The target is an ATP-cone domain-containing protein from the Patescibacteria group, possibly represented here by a single domain. The site spans strands, loops and helices, and the binder is an antibody Fv.

Target sequence: MYKVEKKDGTLEDFDRGKIINGAARAGASPEEAEKIADAIETWLPTAAKDNVVNSMVIRTKGLEVFRSLNPEAAAKFESYKKPEA

Starting design: VH: DVQLQESGPSLVKPSQTLSLTCSVTGDSVSKGGWSWIRKFPGNRLEYMGYVNKDDYQRYNPSLKSRISITRDTSKNQYYLDLNSVTTEDTATYYCANFNLEYWGQGTLVTVSA VL: DIVLTQSPATLSVTPGNSVSLSCRASQSISEFLHWYQQKSHESPRLLIKYATELESGIPSRFSGSGSGTDFTLSINSVETEDFGMYFCQQSYVRPLTFGGGTKLEIK

This is the structural model for those sequences.
């Protein structure tokens, strides 16, 4: 089970549903949202250390996939959540 | 204004435990995470680890069982304990917040017989 | 661990001129590269976060660029207070690591 290290050092369980909901709110189709979540989950083992991944690293990976699938929705998603700000 | 200040001994003998305190003002150690970093002679910086609000600790693997980072929310302080020191642990030690935005002034600790 | 290699080790510059400092990562770290300044007898000071974001209160003559493995800190029109050490630091994966530093000194 993977944990997410938040901006303040808080650890939370990885939640695929948060990725799907965020993508959908920005205009991704259900299929696109599932593909983004799948890509993140497949990638997690390569990025995690001791089953922990930084939340901003996950966000950046998700945006990479999102842009490849739906550039307009990805741009809208990016406007909602700014790094560290 | 967040300020951090290290305190503790400047000289520690080999095999002893190096113990440092970081006093925090302008923020609460009951929230977020709190780090220790050290700078060796020759300008090499090493991130040592952190403790967070849930008393979760995460340490640099190079320090494994020798390091302990703890906190006391009633004093608004957090601590570094480094066991079994050698002369190679001689460094300037800094405390800093989780994201390394605010640093203490640093305290030089010399490990010498 | 991710190794950050800074070059040059020392950079001599006359105030008023512009310089660029390099940081190269041993693997892609995306934009998770931060820059610090450390003057003699002071603690490190955050200048740039996430490769390009200028920290609040830092003069606009400082800027950062790059992504992936190659990163640059630029100082436009160096001032006398800019001399000192500069370190890059990655936050892509733990343990967090720092570069070996570049000393910026007066020519």
């Amino acid at each position: 089970m993977y944990k997410v290290e938040k901006k303040d050092g808080t650890l939370e369980d990885f939640d695929r549903g948060k990725i799907i909901n965020g993508a959908a709110r920005a205009g991704a189709s259900p299929e696109e949202a599932e593909k983004i979540a799948d890509a993140i989950e497949t990638w997690l083992p390569t990025a995690a250390k001791d089953n922990v991944v930084n939340s901003m690293v996950i966000r950046t990976k998700g945006l990479e996939v999102f842009r490849s699938l739906n550039p307009e929705a990805a741009a809208k998603f990016e406007s909602y959540k700014k790094p560290e700000a | 204004d967040v300020q951090l200040q290290e305190s503790g001994p400047s000289l520690v003998k080999p095999s002893q435990t190096l113990s440092l305190t970081c006093s925090v003002t302008g923020d609460s150690v009951s929230k977020g995470g709190w780090s220790w970093i050290r700078k060796f002679p020759g300008n090499r910086l090493e991130y040592m680890g952190y403790v967070n609000k849930d008393d979760y600790q995460r340490y640099n693997p190079s320090l494994k069982s020798r390091i302990s980072i703890t906190r006391d929310t009633s004093k608004n302080q957090y601590y570094l304990d480094l066991n079994s020191v050698t002369t190679e642990d001689t460094a300037t030690y800094y405390c800093a917040n989780f994201n390394l935005e605010y640093w203490g002034q640093g305290t030089l600790v010399t490990v010498s017989a | 661990d991710i190794v950050l290699t800074q070059s040059p080790a020392t950079l001599s510059v006359t105030p008023g001129n512009s310089v660029s400092l390099s940081c190269r990562a041993s693997q892609s770290i995306s934009e998770f590269l931060h820059w610090y300044q450390q003057k003699s007898h002071e603690s490190p000071r955050l200048l740039i976060k996430y490769a390009t974001e200028l920290e609040s209160g830092i003069p606009s003559r400082f800027s950062g660029s790059g992504s992936g493995t190659d990163f640059t800190l630029s100082i436009n029109s160096v001032e006398t207070e800019d001399f000192g050490m500069y370190f890059c630091q990655q936050s892509y994966v733990r343990p967090l690591t720092f570069g070996g530093g570049t000393k910026l000194e007066i020519k």

Numbering runs sequentially along each chain, without an antibody scheme. The site comprises target E5 through L11, which include a loop at K7 and D8, together with W43, A47, K49, V52, N54, M56, V57 and T60. Residues labelled heavy or light belong to the binder, and the rest to the target.

All structures are predicted, and each effect comes from comparing computed interfaces rather than from measurement. Every variant is made from, and compared with, the best design so far, called the working design.

## Variant 1: heavy F98→R

Heavy F98, in CDR-H3, lies against target E5, K7, D8 and G9. With arginine in its place, predicted binding is sharply reduced. The complex cannot be modelled reliably, so no new contacts can be assigned. The flat ring probably supports this stretch in a way that a flexible, charged side chain cannot.

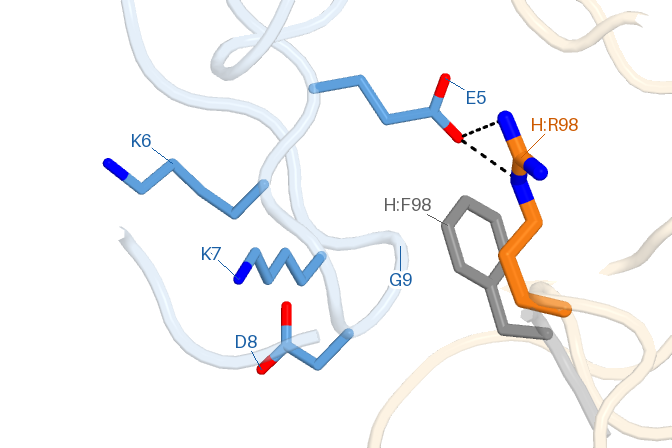
Heavy F98→R beside target E5 through G9, with the old side chain gray, the new one orange and target residues blue. Only one of the repeated predictions is pictured each time, with dashes for its possible hydrogen bonds; only those that persist from model to model count as bonds in the text.

## Variant 2: heavy D54→K

Heavy D54, in CDR-H2, has no consistent contact with the target. The lysine variant ranks better and becomes the working design.

The lysine only grazes T10, but its neighbors rearrange. Heavy Y50 leaves E5 to hydrogen-bond with the G9 backbone, heavy N52 gains hydrogen bonds to T10 and the D8 backbone, and heavy G33 loses its backbone bond to D8. Replacing a negative charge with a positive one may help CDR-H2 settle beside the acidic D8.

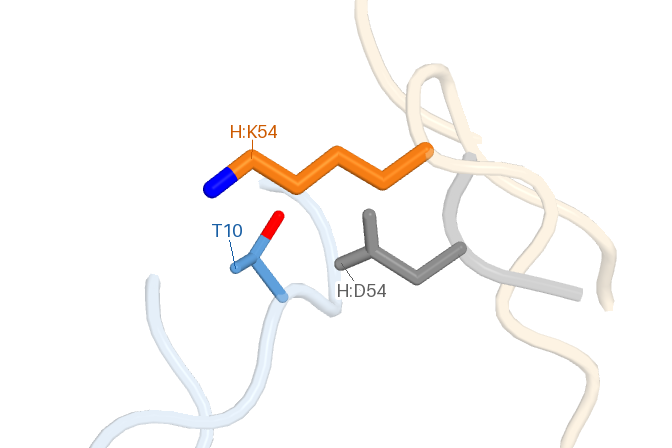
Heavy D54→K with target T10.

## Variant 3: light Y92→L

Light Y92, in CDR-L3, rests against target V57. Leucine is strongly disfavored by the calculation, which finds no trustworthy arrangement of the complex. Leucine is hydrophobic but lacks both ring and hydroxyl, suggesting that the position needs more than a nonpolar surface.

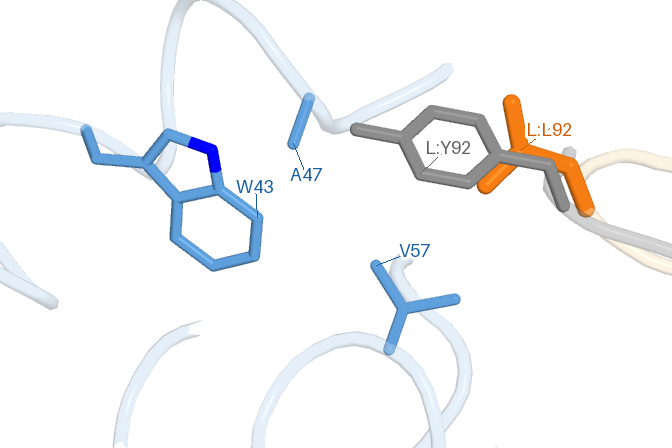
Light Y92→L with target W43, A47 and V57.

## Variant 4: light S30→D

Light S30, in CDR-L1, makes marginal contact with target T60. Aspartate leaves predicted binding essentially unchanged, and the serine stays. The new side chain sits more fully against T60 but forms no hydrogen bond or salt bridge with the target, so the closer contact appears to add little.

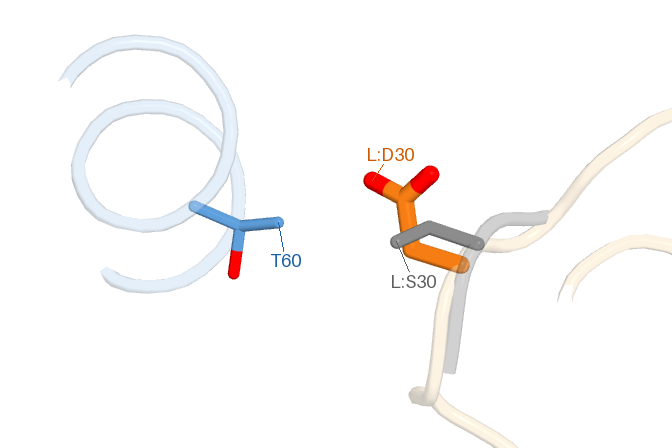
Light S30→D with target T60.

## Variant 5: heavy G33→S

In the working design, heavy G33 of CDR-H1 makes no persistent target contact. The predicted effect of serine is neutral, and it is not carried forward.

Serine hydrogen-bonds to the D8 backbone, while heavy N52 shifts its bond from that backbone to G9 and heavy Y50 turns from G9 back to E5. The variant seems to trade one hydrogen-bond network for an equivalent one.

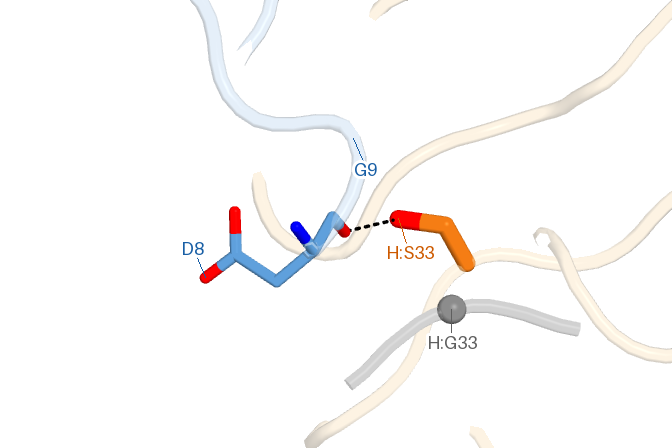
Heavy G33→S with target D8 and G9.

## Variant 6: light E31→K

Light E31, in CDR-L1, hydrogen-bonds to target T60. Predicted binding is improved by lysine, which joins heavy K54 in the working design.

The lysine merely brushes T60, the hydrogen bond is gone, and heavy R58 loses contact with L11, so the contacts do not explain the gain. Longer-range electrostatics or the removal of a carboxylate that is costly to desolvate could contribute.

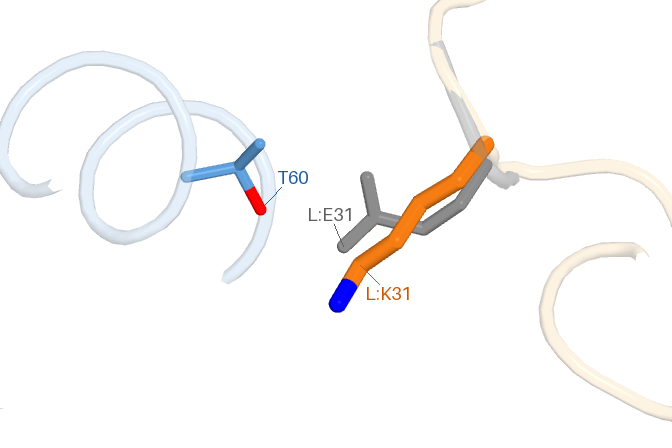
Light E31→K with target T60.

## Variant 7: light Y92→S

Serine replaces the light-chain tyrosine that contacts target V57. This variant ranks far worse. Serine scarcely reaches V57, and a new contact between heavy R58 and V52 does not compensate. A hydroxyl on so short a side chain apparently cannot stand in for the tyrosine.

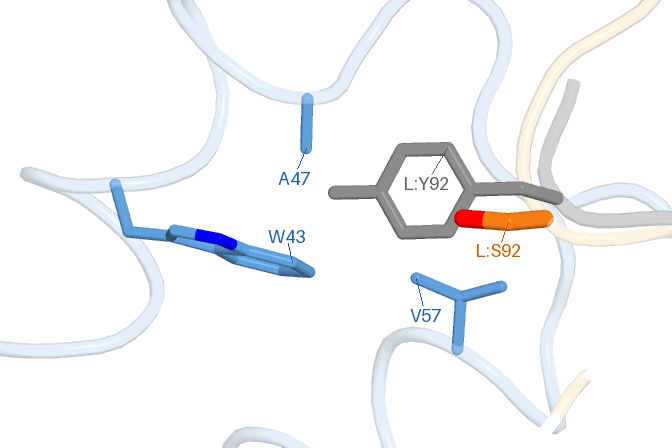
Light Y92→S with target W43, A47 and V57.

## Variant 8: heavy F98→R

Arginine is tested in the current working design, where heavy F98 covers target K7, D8 and G9. The predicted effect is strongly negative.

This time the model resolves the contacts: arginine forms a salt bridge with E5, hydrogen-bonds to the K6 and K7 backbone, and still touches D8 and G9. Heavy Y50 also bonds to E5, while light R94 loses its close packing there. The added polar bonds probably fail to repay the loss of the ring and the cost of burying a charge.

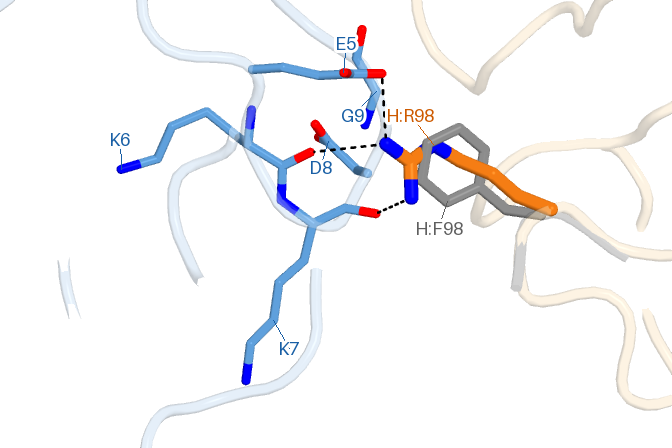
Heavy F98→R with target E5 through G9.

## Variant 9: light Y92→W

Tryptophan puts a larger aromatic group where light Y92 meets target V57. The change is expected to hurt considerably.

Contact with V57 persists, heavy R58 gains V52, heavy F98 gains E5, and heavy N52 moves its backbone bond from D8 to G9. These shifts do not clearly account for the loss. The bulkier ring may fit poorly, or the tyrosine hydroxyl may matter.

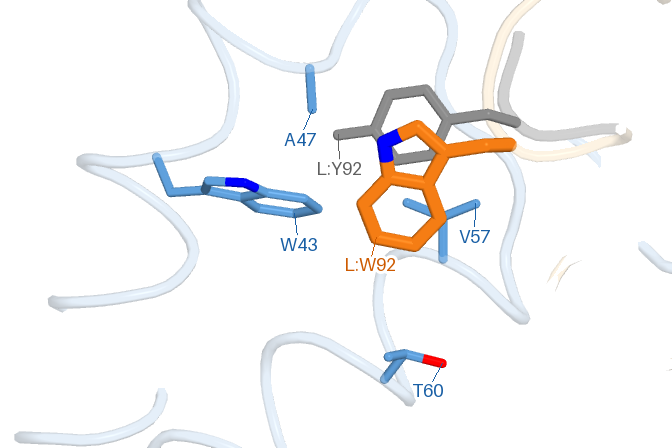
Light Y92→W with target W43, A47, V57 and T60.

## Variant 10: heavy K53→G

Heavy K53, in CDR-H2, forms a salt bridge with target D8. The glycine variant ranks about the same, so the lysine is retained.

Glycine has no lasting target contact, but heavy K54 takes over the bridge to D8. Heavy Y56 also gains contact with T10 and a hydrogen bond to the L11 backbone. The neighboring lysine likely cushions the loss.

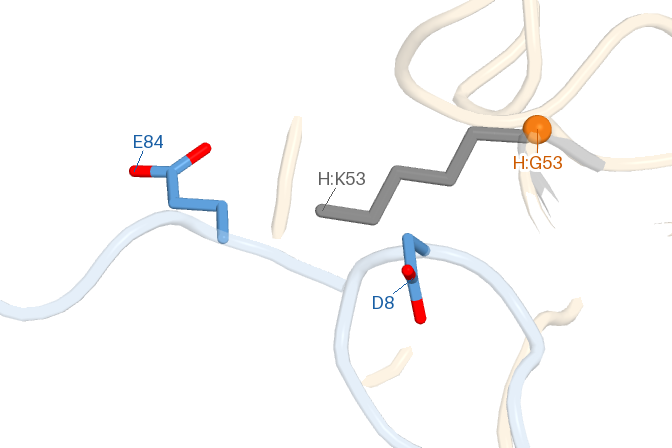
Heavy K53→G with target D8 and E84.

## Variant 11: heavy G33→Q

Heavy G33 now lies just within reach of target D8. Glutamine reduces predicted binding severely and yields no dependable model of the complex. Since serine is tolerated here, the likely problem is size: a longer side chain may crowd the target loop.

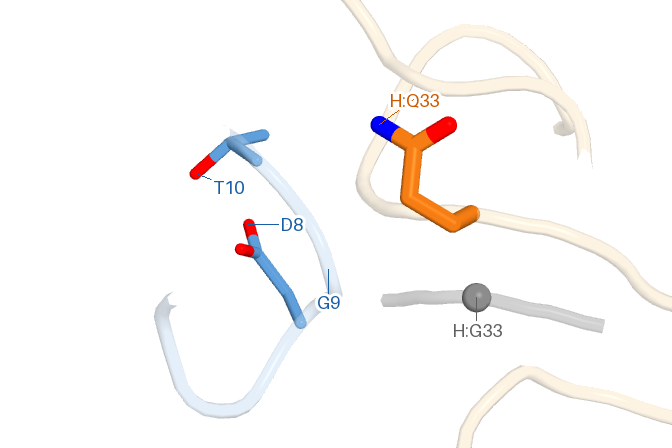
Heavy G33→Q with target D8, G9 and T10.

## Variant 12: heavy R58→Y

Heavy R58, in CDR-H2, forms a salt bridge with target E5. Tyrosine is neither favored nor disfavored by the calculation, and the working design keeps arginine.

The tyrosine does not engage the target consistently. However, heavy Y50 gains a hydrogen bond to E5, heavy F98 gains contact with it, and heavy N52 bonds to the G9 backbone. With light R94 also paired to E5, the lost bridge appears replaceable.

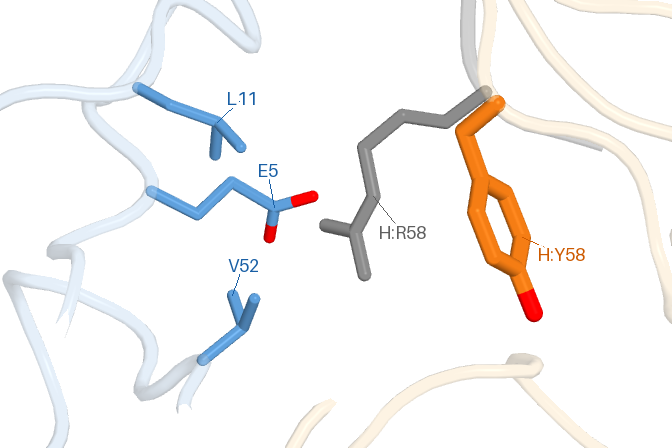
Heavy R58→Y with target E5, L11 and V52.

## Variant 13: light F32→L

Light F32, in CDR-L1, lies across target M56, V57 and T60. With leucine, the design ranks worse.

Leucine keeps M56 and V57 but loses T60. Light Y50 gains contact with M56, heavy Y56 with T10, and light R94 forms a backbone hydrogen bond with K49, without making up the difference. The broader ring probably covers this helical surface more completely.

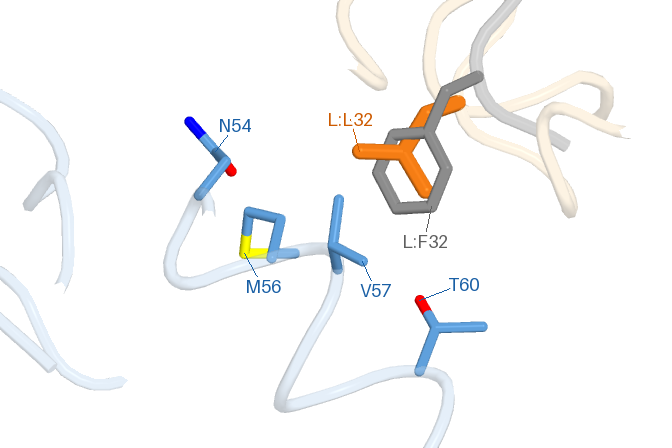
Light F32→L with target N54, M56, V57 and T60.

## Variant 14: light Y92→L

Leucine replaces light Y92 against target V57, now with light K31 present. The predicted effect is large and negative.

Leucine does contact V57 in this model, while heavy Y56 gains T10 and light R94 gains a backbone bond with K49. The contacts offer no clear cause, but as with tryptophan, touching V57 is not enough to match tyrosine.

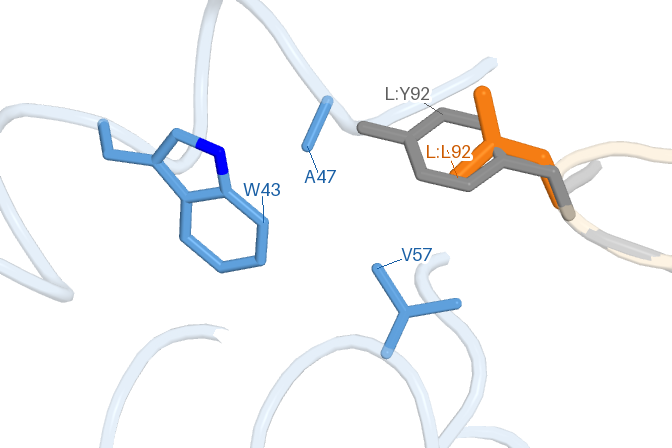
Light Y92→L with target W43, A47 and V57.

## Variant 15: heavy N52→Y

Heavy N52, in CDR-H2, hydrogen-bonds to target T10 and the D8 backbone. Tyrosine is heavily disfavored by the calculation, and the placement of the binder becomes uncertain. A large ring probably neither fits the space of the compact amide nor reproduces its hydrogen bonds.

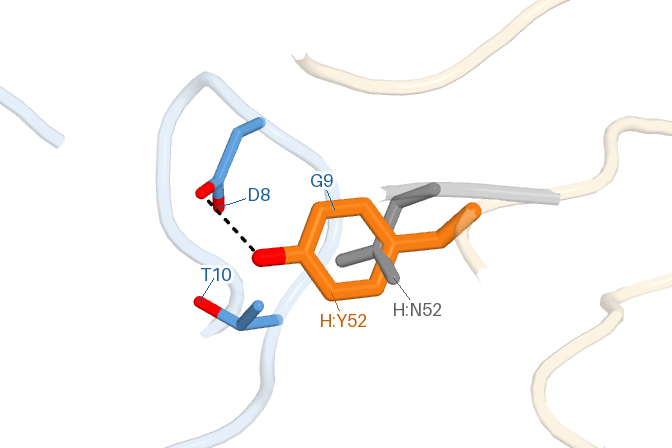
Heavy N52→Y with target D8, G9 and T10.

## Variant 16: light Y92→A

Alanine removes the ring with which light Y92 contacts target V57. Predicted binding is greatly reduced. The remaining methyl group makes only slight contact with V57. Together with serine, leucine and tryptophan, this suggests a need for the particular shape and chemistry of tyrosine.

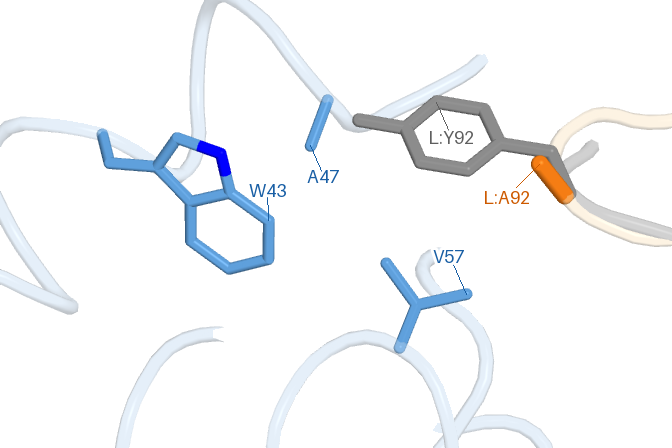
Light Y92→A with target W43, A47 and V57.

## Variant 17: heavy F98→E

Glutamate replaces heavy F98, which sits against target K7, D8 and G9. The variant ranks much worse and gives no reliable bound structure. Repulsion from E5 and D8 may contribute, but arginine also fares badly, so losing the uncharged ring is the likelier common cause.

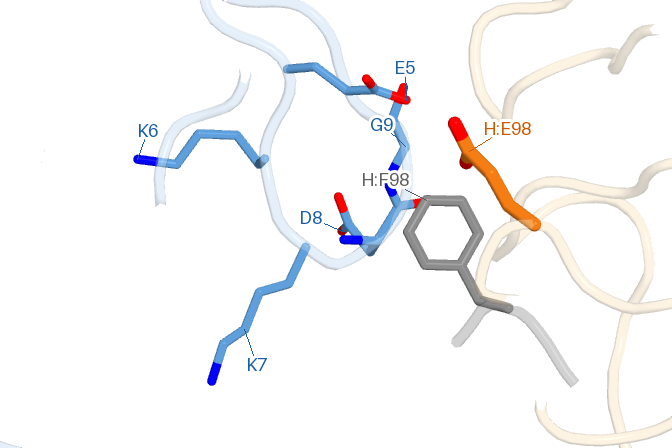
Heavy F98→E with target E5 through G9.

## Final design

The best design overall carries heavy D54→K + light E31→K. It ranks far better than the starting design, and its interface is predicted with confidence.

Final sequence: VH: DVQLQESGPSLVKPSQTLSLTCSVTGDSVSKGGWSWIRKFPGNRLEYMGYVNKKDYQRYNPSLKSRISITRDTSKNQYYLDLNSVTTEDTATYYCANFNLEYWGQGTLVTVSA VL: DIVLTQSPATLSVTPGNSVSLSCRASQSISKFLHWYQQKSHESPRLLIKYATELESGIPSRFSGSGSGTDFTLSINSVETEDFGMYFCQQSYVRPLTFGGGTKLEIK

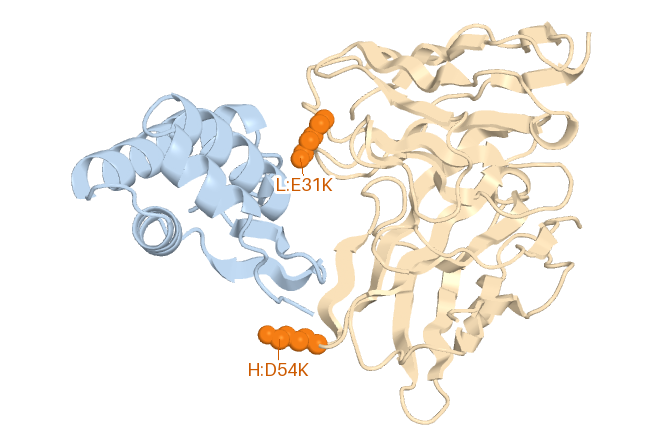
The final complex, with the target pale blue, the binder pale orange and side chains that differ from the start as orange spheres.

## What the predictions favor

The predictions favor aromatic side chains on two parts of the target: heavy F98 against K7, D8 and G9, and light Y92 and F32 against the helical surface, with Y92 at V57 and F32 spanning M56, V57 and T60. Beside the target loop, they favor compact residues, with asparagine at heavy 52 bonding to T10 and the D8 backbone, and glycine or serine at heavy 33.

Lysine is favored over the original acidic residues at heavy 54 and light 31, although neither forms a salt bridge in the final model. The bridges from heavy K53 to D8 and heavy R58 to E5 are individually dispensable, apparently because other residues serve the same partners. Heavy Y50 at G9, heavy Y56 at L11, light R94 at E5, and light D1 and V93 at K49 complete the modelled interface but remain untested.

The calculation argues against charge at heavy 98, bulk at heavy 33 or 52, leucine at light 32, and every replacement tried at light 92. Added hydrogen bonds or salt bridges are not expected to help when they come at the cost of a well-fitted ring.